Biochemist: The target is a bacterial cyclic nucleotide-binding domain-containing protein: MKRLQMTSADLGELARLVRKVEFFAPMTVGQLEMVLPYILLCEYPAGEKVFKQGAGGDAFYIVQKGKLSVLVSKGWFTSSEVAKLGPGDFFGEMALLSDARRSATVACLEYSRLFVLMSADFKFVLRKNPQFAAEVQRIADRRKFLDQHEK

The starting nanobody, numbered sequentially rather than by an antibody scheme, is: EVQLLESGGGEVQPGGSLRLSCAASGFTLSDYILSWYRQAPGKQREWVSTISYSGQTMYAESVKGRFTISRDNAKNTLYLQMSSLRAEDTAVYYCAAGRGGFGNIGSPENIKMDYWGQGTLVTVKP

Computed backbone of the complex, before any changes:
């Protein structure tokens, strides 16, 4: 994985894509502009794992380019692909809402570019925005019930 | 008013085919993850298929190879092409739209769905 420099076109695409994410959708333009500077653009070669099942959640991702596989281990030597992801899909948003571990491995099927938001940076933005933090907490509380039922 | 409306259900012989449609009004389908679910009499609703924002398709193991999900953004309509139908496919089929992501769970059936259709009945004769 290697960090890329974001162009004006990349930033415009990012601003449009973040509106699809539930907790970003109701944000004002001003609130969104506080988050966007912390979002990175990273490239990944084919075959690289973005994260592994069981790892600590430290980032949220939006696919700019490429194709990814979502894999769940069913046992010691058994994995199954439960989803594929392409441009505009997003994953790992629970890292922004809770300390939950990754429930799946995400791997690049081909050369891919991902927008990346580190949870530490997001927490910094929330500390500066109490109204936004309250909305995010409401979303996180609703999702905690669902995560407990998936065990 | 936001609405999803399924159609195309009916009776079919084993091995037969049907195409279900789900027309959206009051919102743009391309802004959502779209799914089909089904509920057989006396059973819990189960996930059937999902199409992602990018058009990536996903299927429950029980329907993989027999069902095809697709969408037509110009017509604001979601489809489920069902083939090689079996008696166990008999159920009320629901379309759903959601803005969730794949979370840490990585499973399409755990994506939060914001809108649901009323359902269309598919009956596969014994």
């Amino acid at each position: 994985m290697k960090r890329l420099q974001m162009t004006s076109a990349d930033l415009g695409e990012l601003a449009r894509l973040v509106r699809k994410v539930e907790f970003f959708a109701p944000m004002t333009v001003g609130q969104l502009e506080m988050v966007l500077p912390y979002i990175l653009l990273c490239e990944y070669p084919a075959g690289e794992k973005v994260f592994k099942q069981g790892a600590g959640g430290d980032a949220f991702y939006i696919v700019q380019k490429g194709k990814l596989s979502v894999l769940v281990s069913k046992g010691w030597f058994t994995s199954s692909e439960v989803a594929k992801l392409g441009p505009g899909d997003f994953f790992g948003e629970m890292a922004l809402l809770s300390d939950a571990r990754r429930s799946a491995t995400v791997a690049c099927l081909e050369y891919s570019r991902l927008f990346v938001l580190m949870s530490a940076d997001f927490k910094f933005v929330l500390r500066k925005n109490p109204q936004f933090a309250a909305e995010v907490q409401r979303i996180a509380d609703r999702r905690k019930f669902l995560d407990q039922h998936e065990k | 008013e936001v609405q999803l409306l399924e159609s195309g259900g009916g009776e079919v012989q084993p091995g037969g085919s049907l195409r279900l449609s789900c027309a959206a009004s009051g919102f743009t389908l391309s802004d959502y993850i779209l799914s089909w679910y089904r509920q057989a009499p006396g059973k819990q609703r189960e996930w059937v298929s999902t199409i992602s924002y990018s058009g990536q398709t996903m299927y429950a193991e029980s329907v993989k190879g027999r069902f095809t999900i697709s969408r037509d953004n110009a017509k604001n309509t979601l489809y489920l092409q069902m083939s090689s139908l079996r008696a166990e496919d008999t159920a009320v089929y629901y379309c759903a739209a959601g803005r969730g992501g794949f979370g840490n769970i990585g499973s399409p059936e755990n994506i939060k769905m914001d809108y649901w259709g009323q359902g269309t009945l598919v009956t596969v004769k014994p």

Structural biologist: All structures and binding outcomes here are computed predictions, not measurements.

Biochemist: What does M58→Y/I105→L/G106→D do to the nanobody?

Structural biologist: It is predicted to diminish binding. Originally, M58 rests against target A83, the I105 backbone hydrogen-bonds to target S103, and G106 grazes target V70 and V82. Aspartate may suit those greasy neighbours poorly, but the variant has no reliable pose to confirm that.

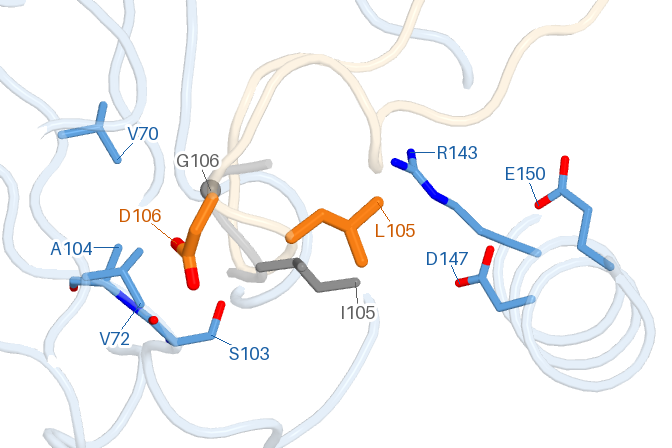
Binder G106→D/I105→L near target V70, V72 and S103, with old side chains gray, new ones orange and target residues blue. Dashes in these pictures mark polar contacts in a single prediction; only those that persist from model to model count as bonds in the text.

Biochemist: Still from the start, how about S54→H/G101→Y?

Structural biologist: That scores far below it. In CDR2, S54 hydrogen-bonds to target D89 and the G86 backbone, while in CDR3 the G101 backbone bonds to target E93. The variant cannot be placed confidently; rings may crowd these close approaches.

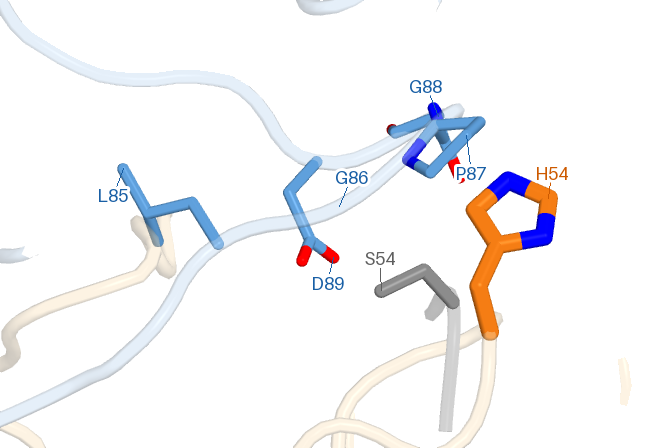
Binder S54→H, overlaid on the earlier pose, near target G86, P87 and D89.

Biochemist: And S52→L/Y53→R/K112→P?

Structural biologist: This step is predicted to boost binding and becomes the running best. L52 trades a hydrogen bond to target D89 for packing against it. R53 loses tyrosine's contact with target K20 but keeps the F90 packing and backbone bond to D89. P112 gives up lysine's salt bridge to target E22, yet removes a positive charge near target R142, which now pairs with binder D114. Less repulsion may help, though no change is tested alone.

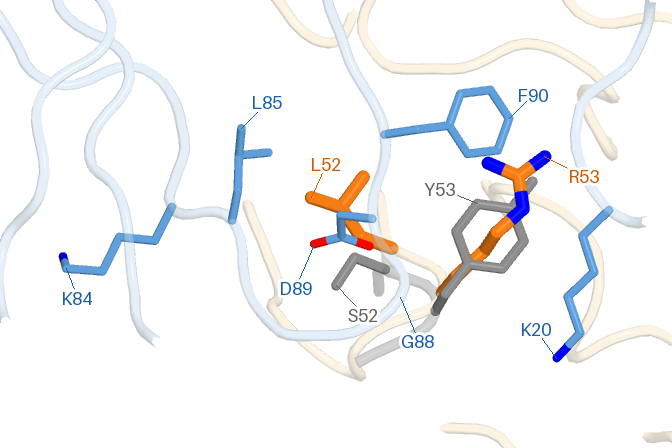
Binder Y53→R/S52→L beside target K20, D89 and F90.

Biochemist: With those carried forward, what about Q56→Y/R99→Q/G106→I?

Structural biologist: It scores below the running best. Y56 packs against target A83 and K84 instead of K84 and L85. Q99 still touches target E22 but loses arginine's salt bridge, and I106 exchanges a backbone hydrogen bond to target S103 for packing on V72 and S103. The lost polar contacts may outweigh the gains.

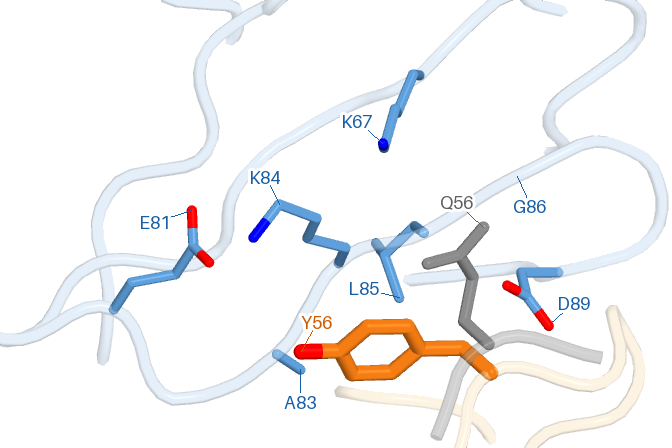
Binder Q56→Y beside target A83, K84 and L85.

Biochemist: What happens with R53→W/G101→I?

Structural biologist: Predicted binding diminishes sharply, and no dependable pose emerges. R53 normally lies against target F90, with its backbone bonded to D89. Isoleucine, like tyrosine earlier, adds bulk where G101 approaches target E93, so that spot may need glycine, though tryptophan could also be responsible.

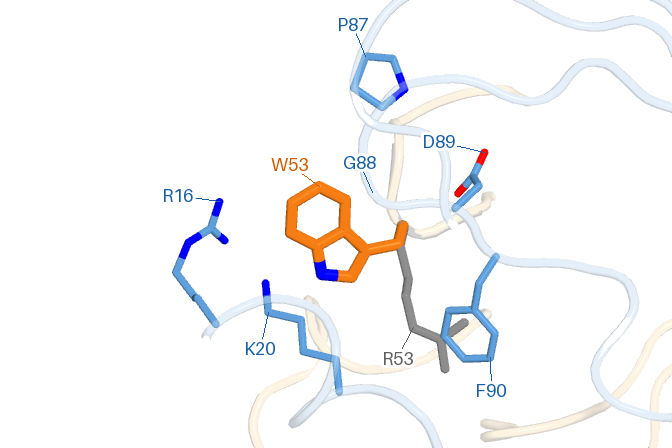
Binder R53→W, overlaid on the earlier pose, near target K20, D89 and F90.

Biochemist: How does P112→Q/D114→I fare?

Structural biologist: The pair scores below the running best. Q112 packs against target L146, which proline only brushes, but I114 makes no steady contact. Losing aspartate's salt bridge to target R142 is a plausible cost.

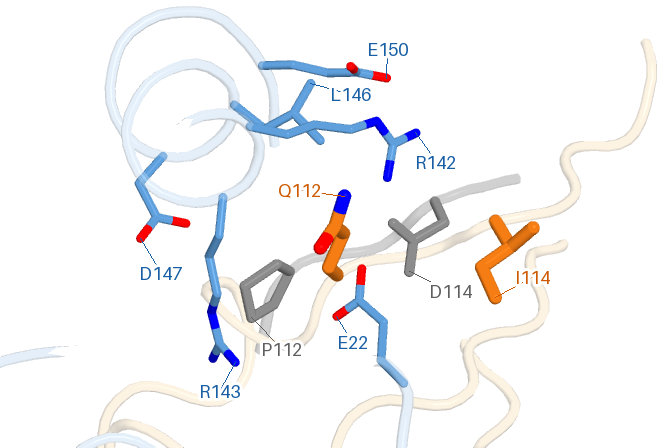
Binder P112→Q/D114→I near target E22, R142 and L146.

Biochemist: And R53→I/S54→K?

Structural biologist: It is predicted to diminish binding greatly. Both original residues hydrogen-bond to target D89. Lysine might seem a good partner for that acid, but the variant finds no convincing placement, suggesting that serine's compact geometry matters more than charge. Branched isoleucine may also disturb the loop.

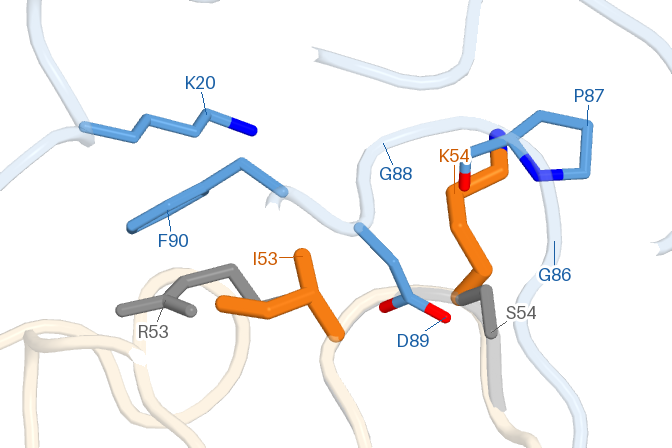
Binder S54→K/R53→I, overlaid on the earlier pose, near target G86, D89 and F90.

Biochemist: What about P108→V/P112→Q?

Structural biologist: It scores about level with the running best and is not kept. Binder position 108 only skims target V82 either way, and Q112 again meets target L146. Since glutamine seems tolerated here, D114→I is the likelier cause of the earlier loss.

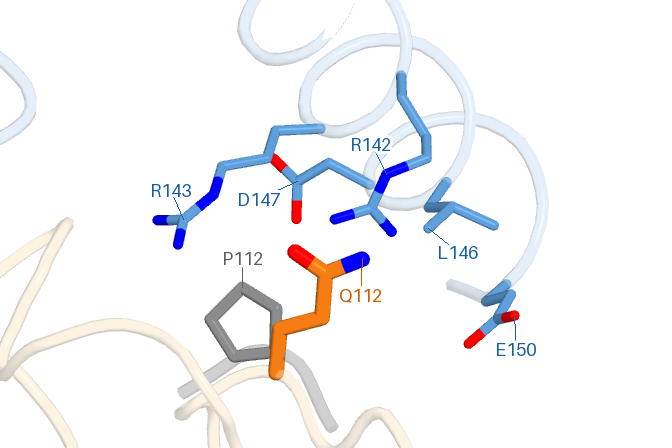
Binder P112→Q near target R143, L146 and E150.

Biochemist: What comes of L52→P/M58→L/F102→H?

Structural biologist: This scores far below the running best, with no trustworthy pose. F102 ordinarily nestles against target V70, A83 and L85 while its backbone bonds to that of F90. Polar histidine probably suits those nonpolar residues less well. Proline could also distort CDR2 beside target D89, and leucine could alter the packing at target A83.

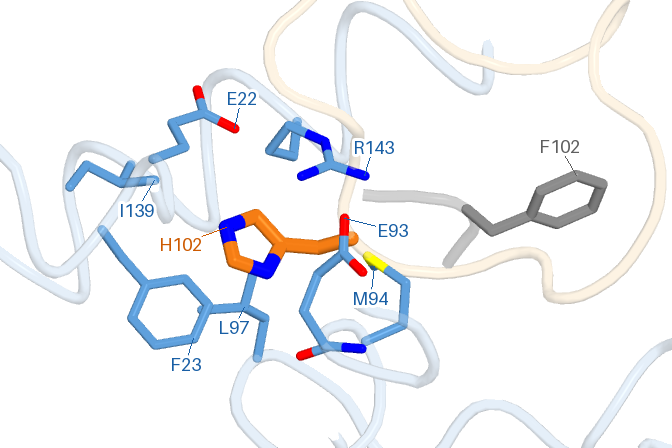
Binder F102→H, overlaid on the earlier pose, with target F23, E93 and M94.

Biochemist: And two tryptophans, D31→W/D114→W?

Structural biologist: They are predicted to diminish binding severely. D31, in CDR1, forms a salt bridge with target K20, as D114 does with target R142. Tryptophan can make neither, which may explain the result, although the variant's placement is uncertain.

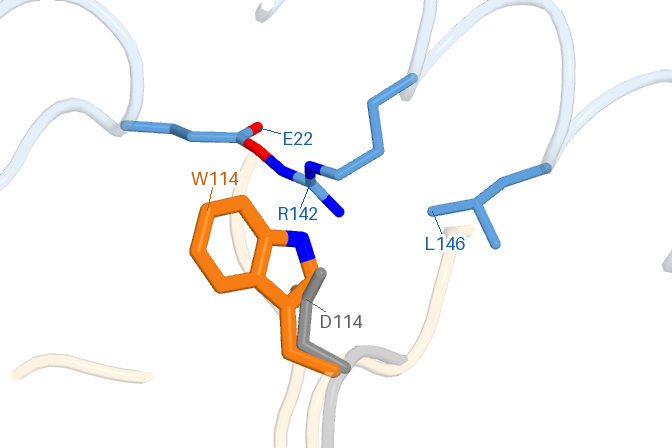
Binder D114→W, overlaid on the earlier pose, near target E22, R142 and L146.

Biochemist: How about Q56→S/N104→D?

Structural biologist: This step scores above the running best and replaces it. S56 swaps glutamine's packing for a hydrogen bond to the target K84 backbone. D104 retains asparagine's contact with target M94 and backbone bonds to S103, adds packing on F51 and G92, and forms a salt bridge with R102. That pairing may offset the like charge of target E93 nearby, but either change could drive the gain.

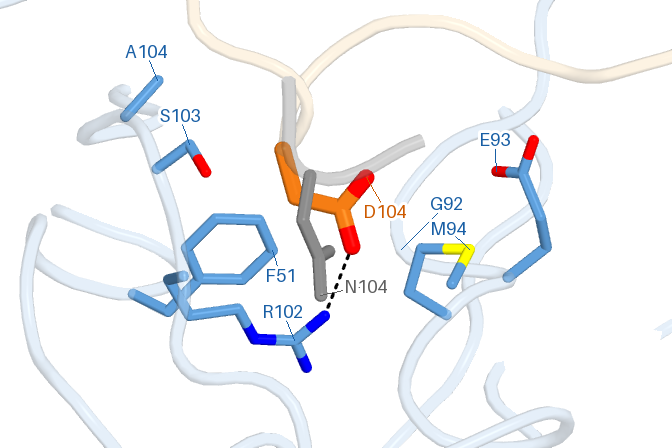
Binder N104→D among target F51, E93, M94 and R102.

Biochemist: From that design, what does S56→V/D114→E do?

Structural biologist: It scores far below the running best. V56 touches target K84 without serine's hydrogen bond, and binder M58 loses contact with target V82. E114 keeps the salt bridge to target R142 but not the packing. These modest differences do not fully explain so large a drop.

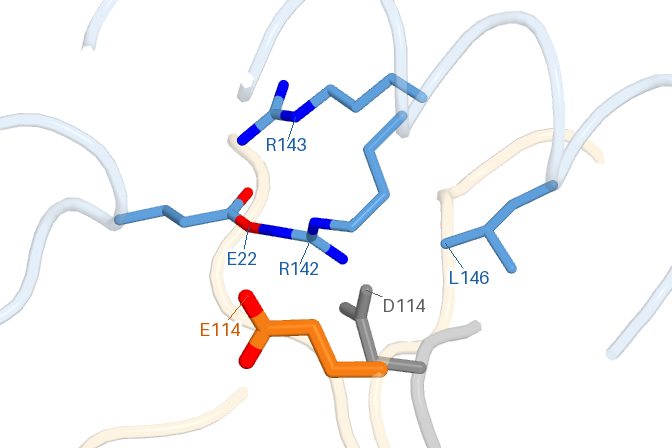
Binder D114→E near target E22 and R142.

Biochemist: And R99→M/G100→W?

Structural biologist: Predicted binding is essentially unchanged, so the running best stays. Where glycine hardly reaches the target, W100 packs against its F23, I139, R143 and L146. M99 also touches target F23 but forfeits the E22 salt bridge, and binder D31 loses its bridge to target K20. Added packing and lost charge pairs may cancel.

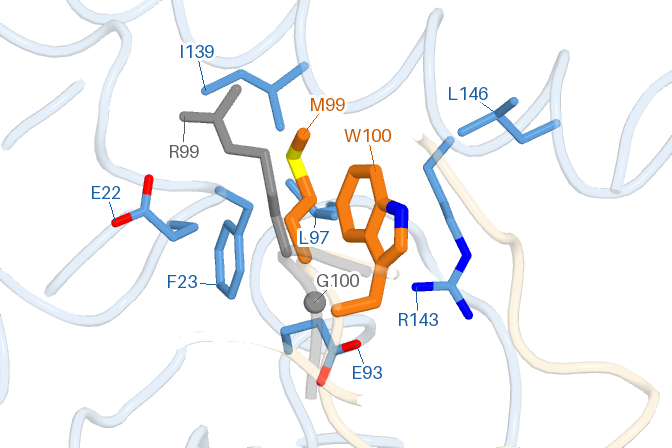
Binder G100→W/R99→M near target E22, F23, I139 and R143.

Biochemist: What about S54→Y/G100→M?

Structural biologist: That is predicted to diminish binding steeply, leaving no credible pose. Since binder position 100 can accommodate tryptophan, suspicion falls on tyrosine, which replaces the small serine bonded to target D89.

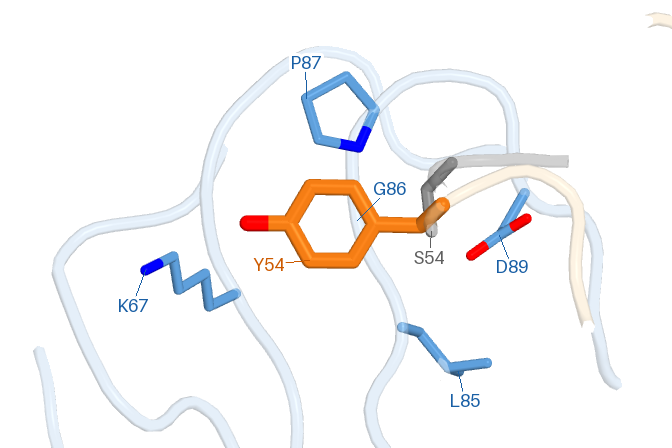
Binder S54→Y near target G86, P87 and D89.

Biochemist: How does L52→S/D104→N/D114→R compare?

Structural biologist: It scores far below the running best. S52 regains its hydrogen bond to target D89, while N104 has a hydrogen bond to target R102 in place of the salt bridge. R114 puts a positive charge beside target R142. Losing two charge pairs and adding repulsion is a reasonable explanation.

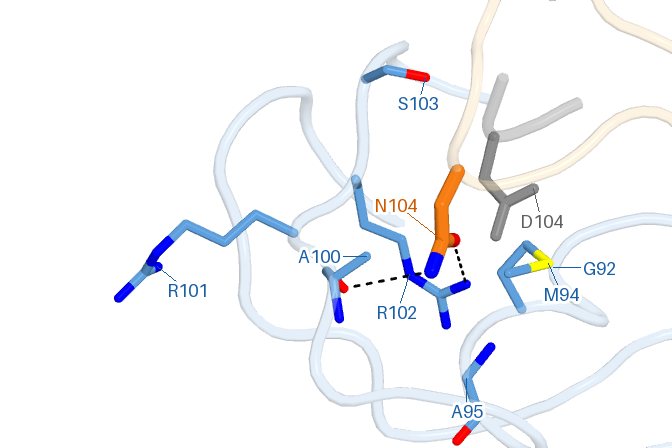
Binder D104→N near target M94, A100, R102 and S103.

Biochemist: Which design is best overall?

Structural biologist: The one carrying S52→L/Y53→R/Q56→S/N104→D/K112→P, which scores far above the start, with a moderately confident predicted interface. Its sequence is: EVQLLESGGGEVQPGGSLRLSCAASGFTLSDYILSWYRQAPGKQREWVSTILRSGSTMYAESVKGRFTISRDNAKNTLYLQMSSLRAEDTAVYYCAAGRGGFGDIGSPENIPMDYWGQGTLVTVKP

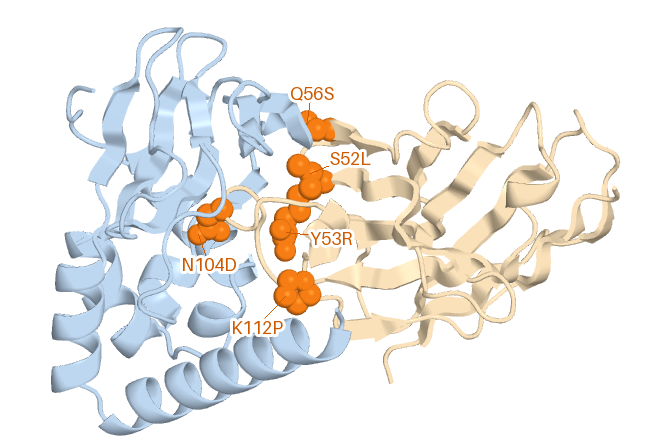
The final complex, with the target pale blue, the binder pale orange and side chains that differ from the start as orange spheres.

Biochemist: So what does this target want from a binder?

Structural biologist: Because changes come in groups, each preference is an inference. The predictions favor aspartates at binder 31, 104 and 114, facing target K20, R102 and R142. In CDR2 they favor small hydrogen-bonding serines at 54 and 56, against target D89 and K84, with binder L52, R53 and M58 supplying packing. In CDR3 they favor glycine at 101 beside target E93 and phenylalanine at 102 against target V70, V82 and A83.

Binder 108 and 112 tolerate some uncharged alternatives, and extra packing at 99 and 100 brings no net gain when salt bridges are lost. The predictions argue against bulk at 54 or 101, a polar ring at 102, and replacing D114, even with glutamate.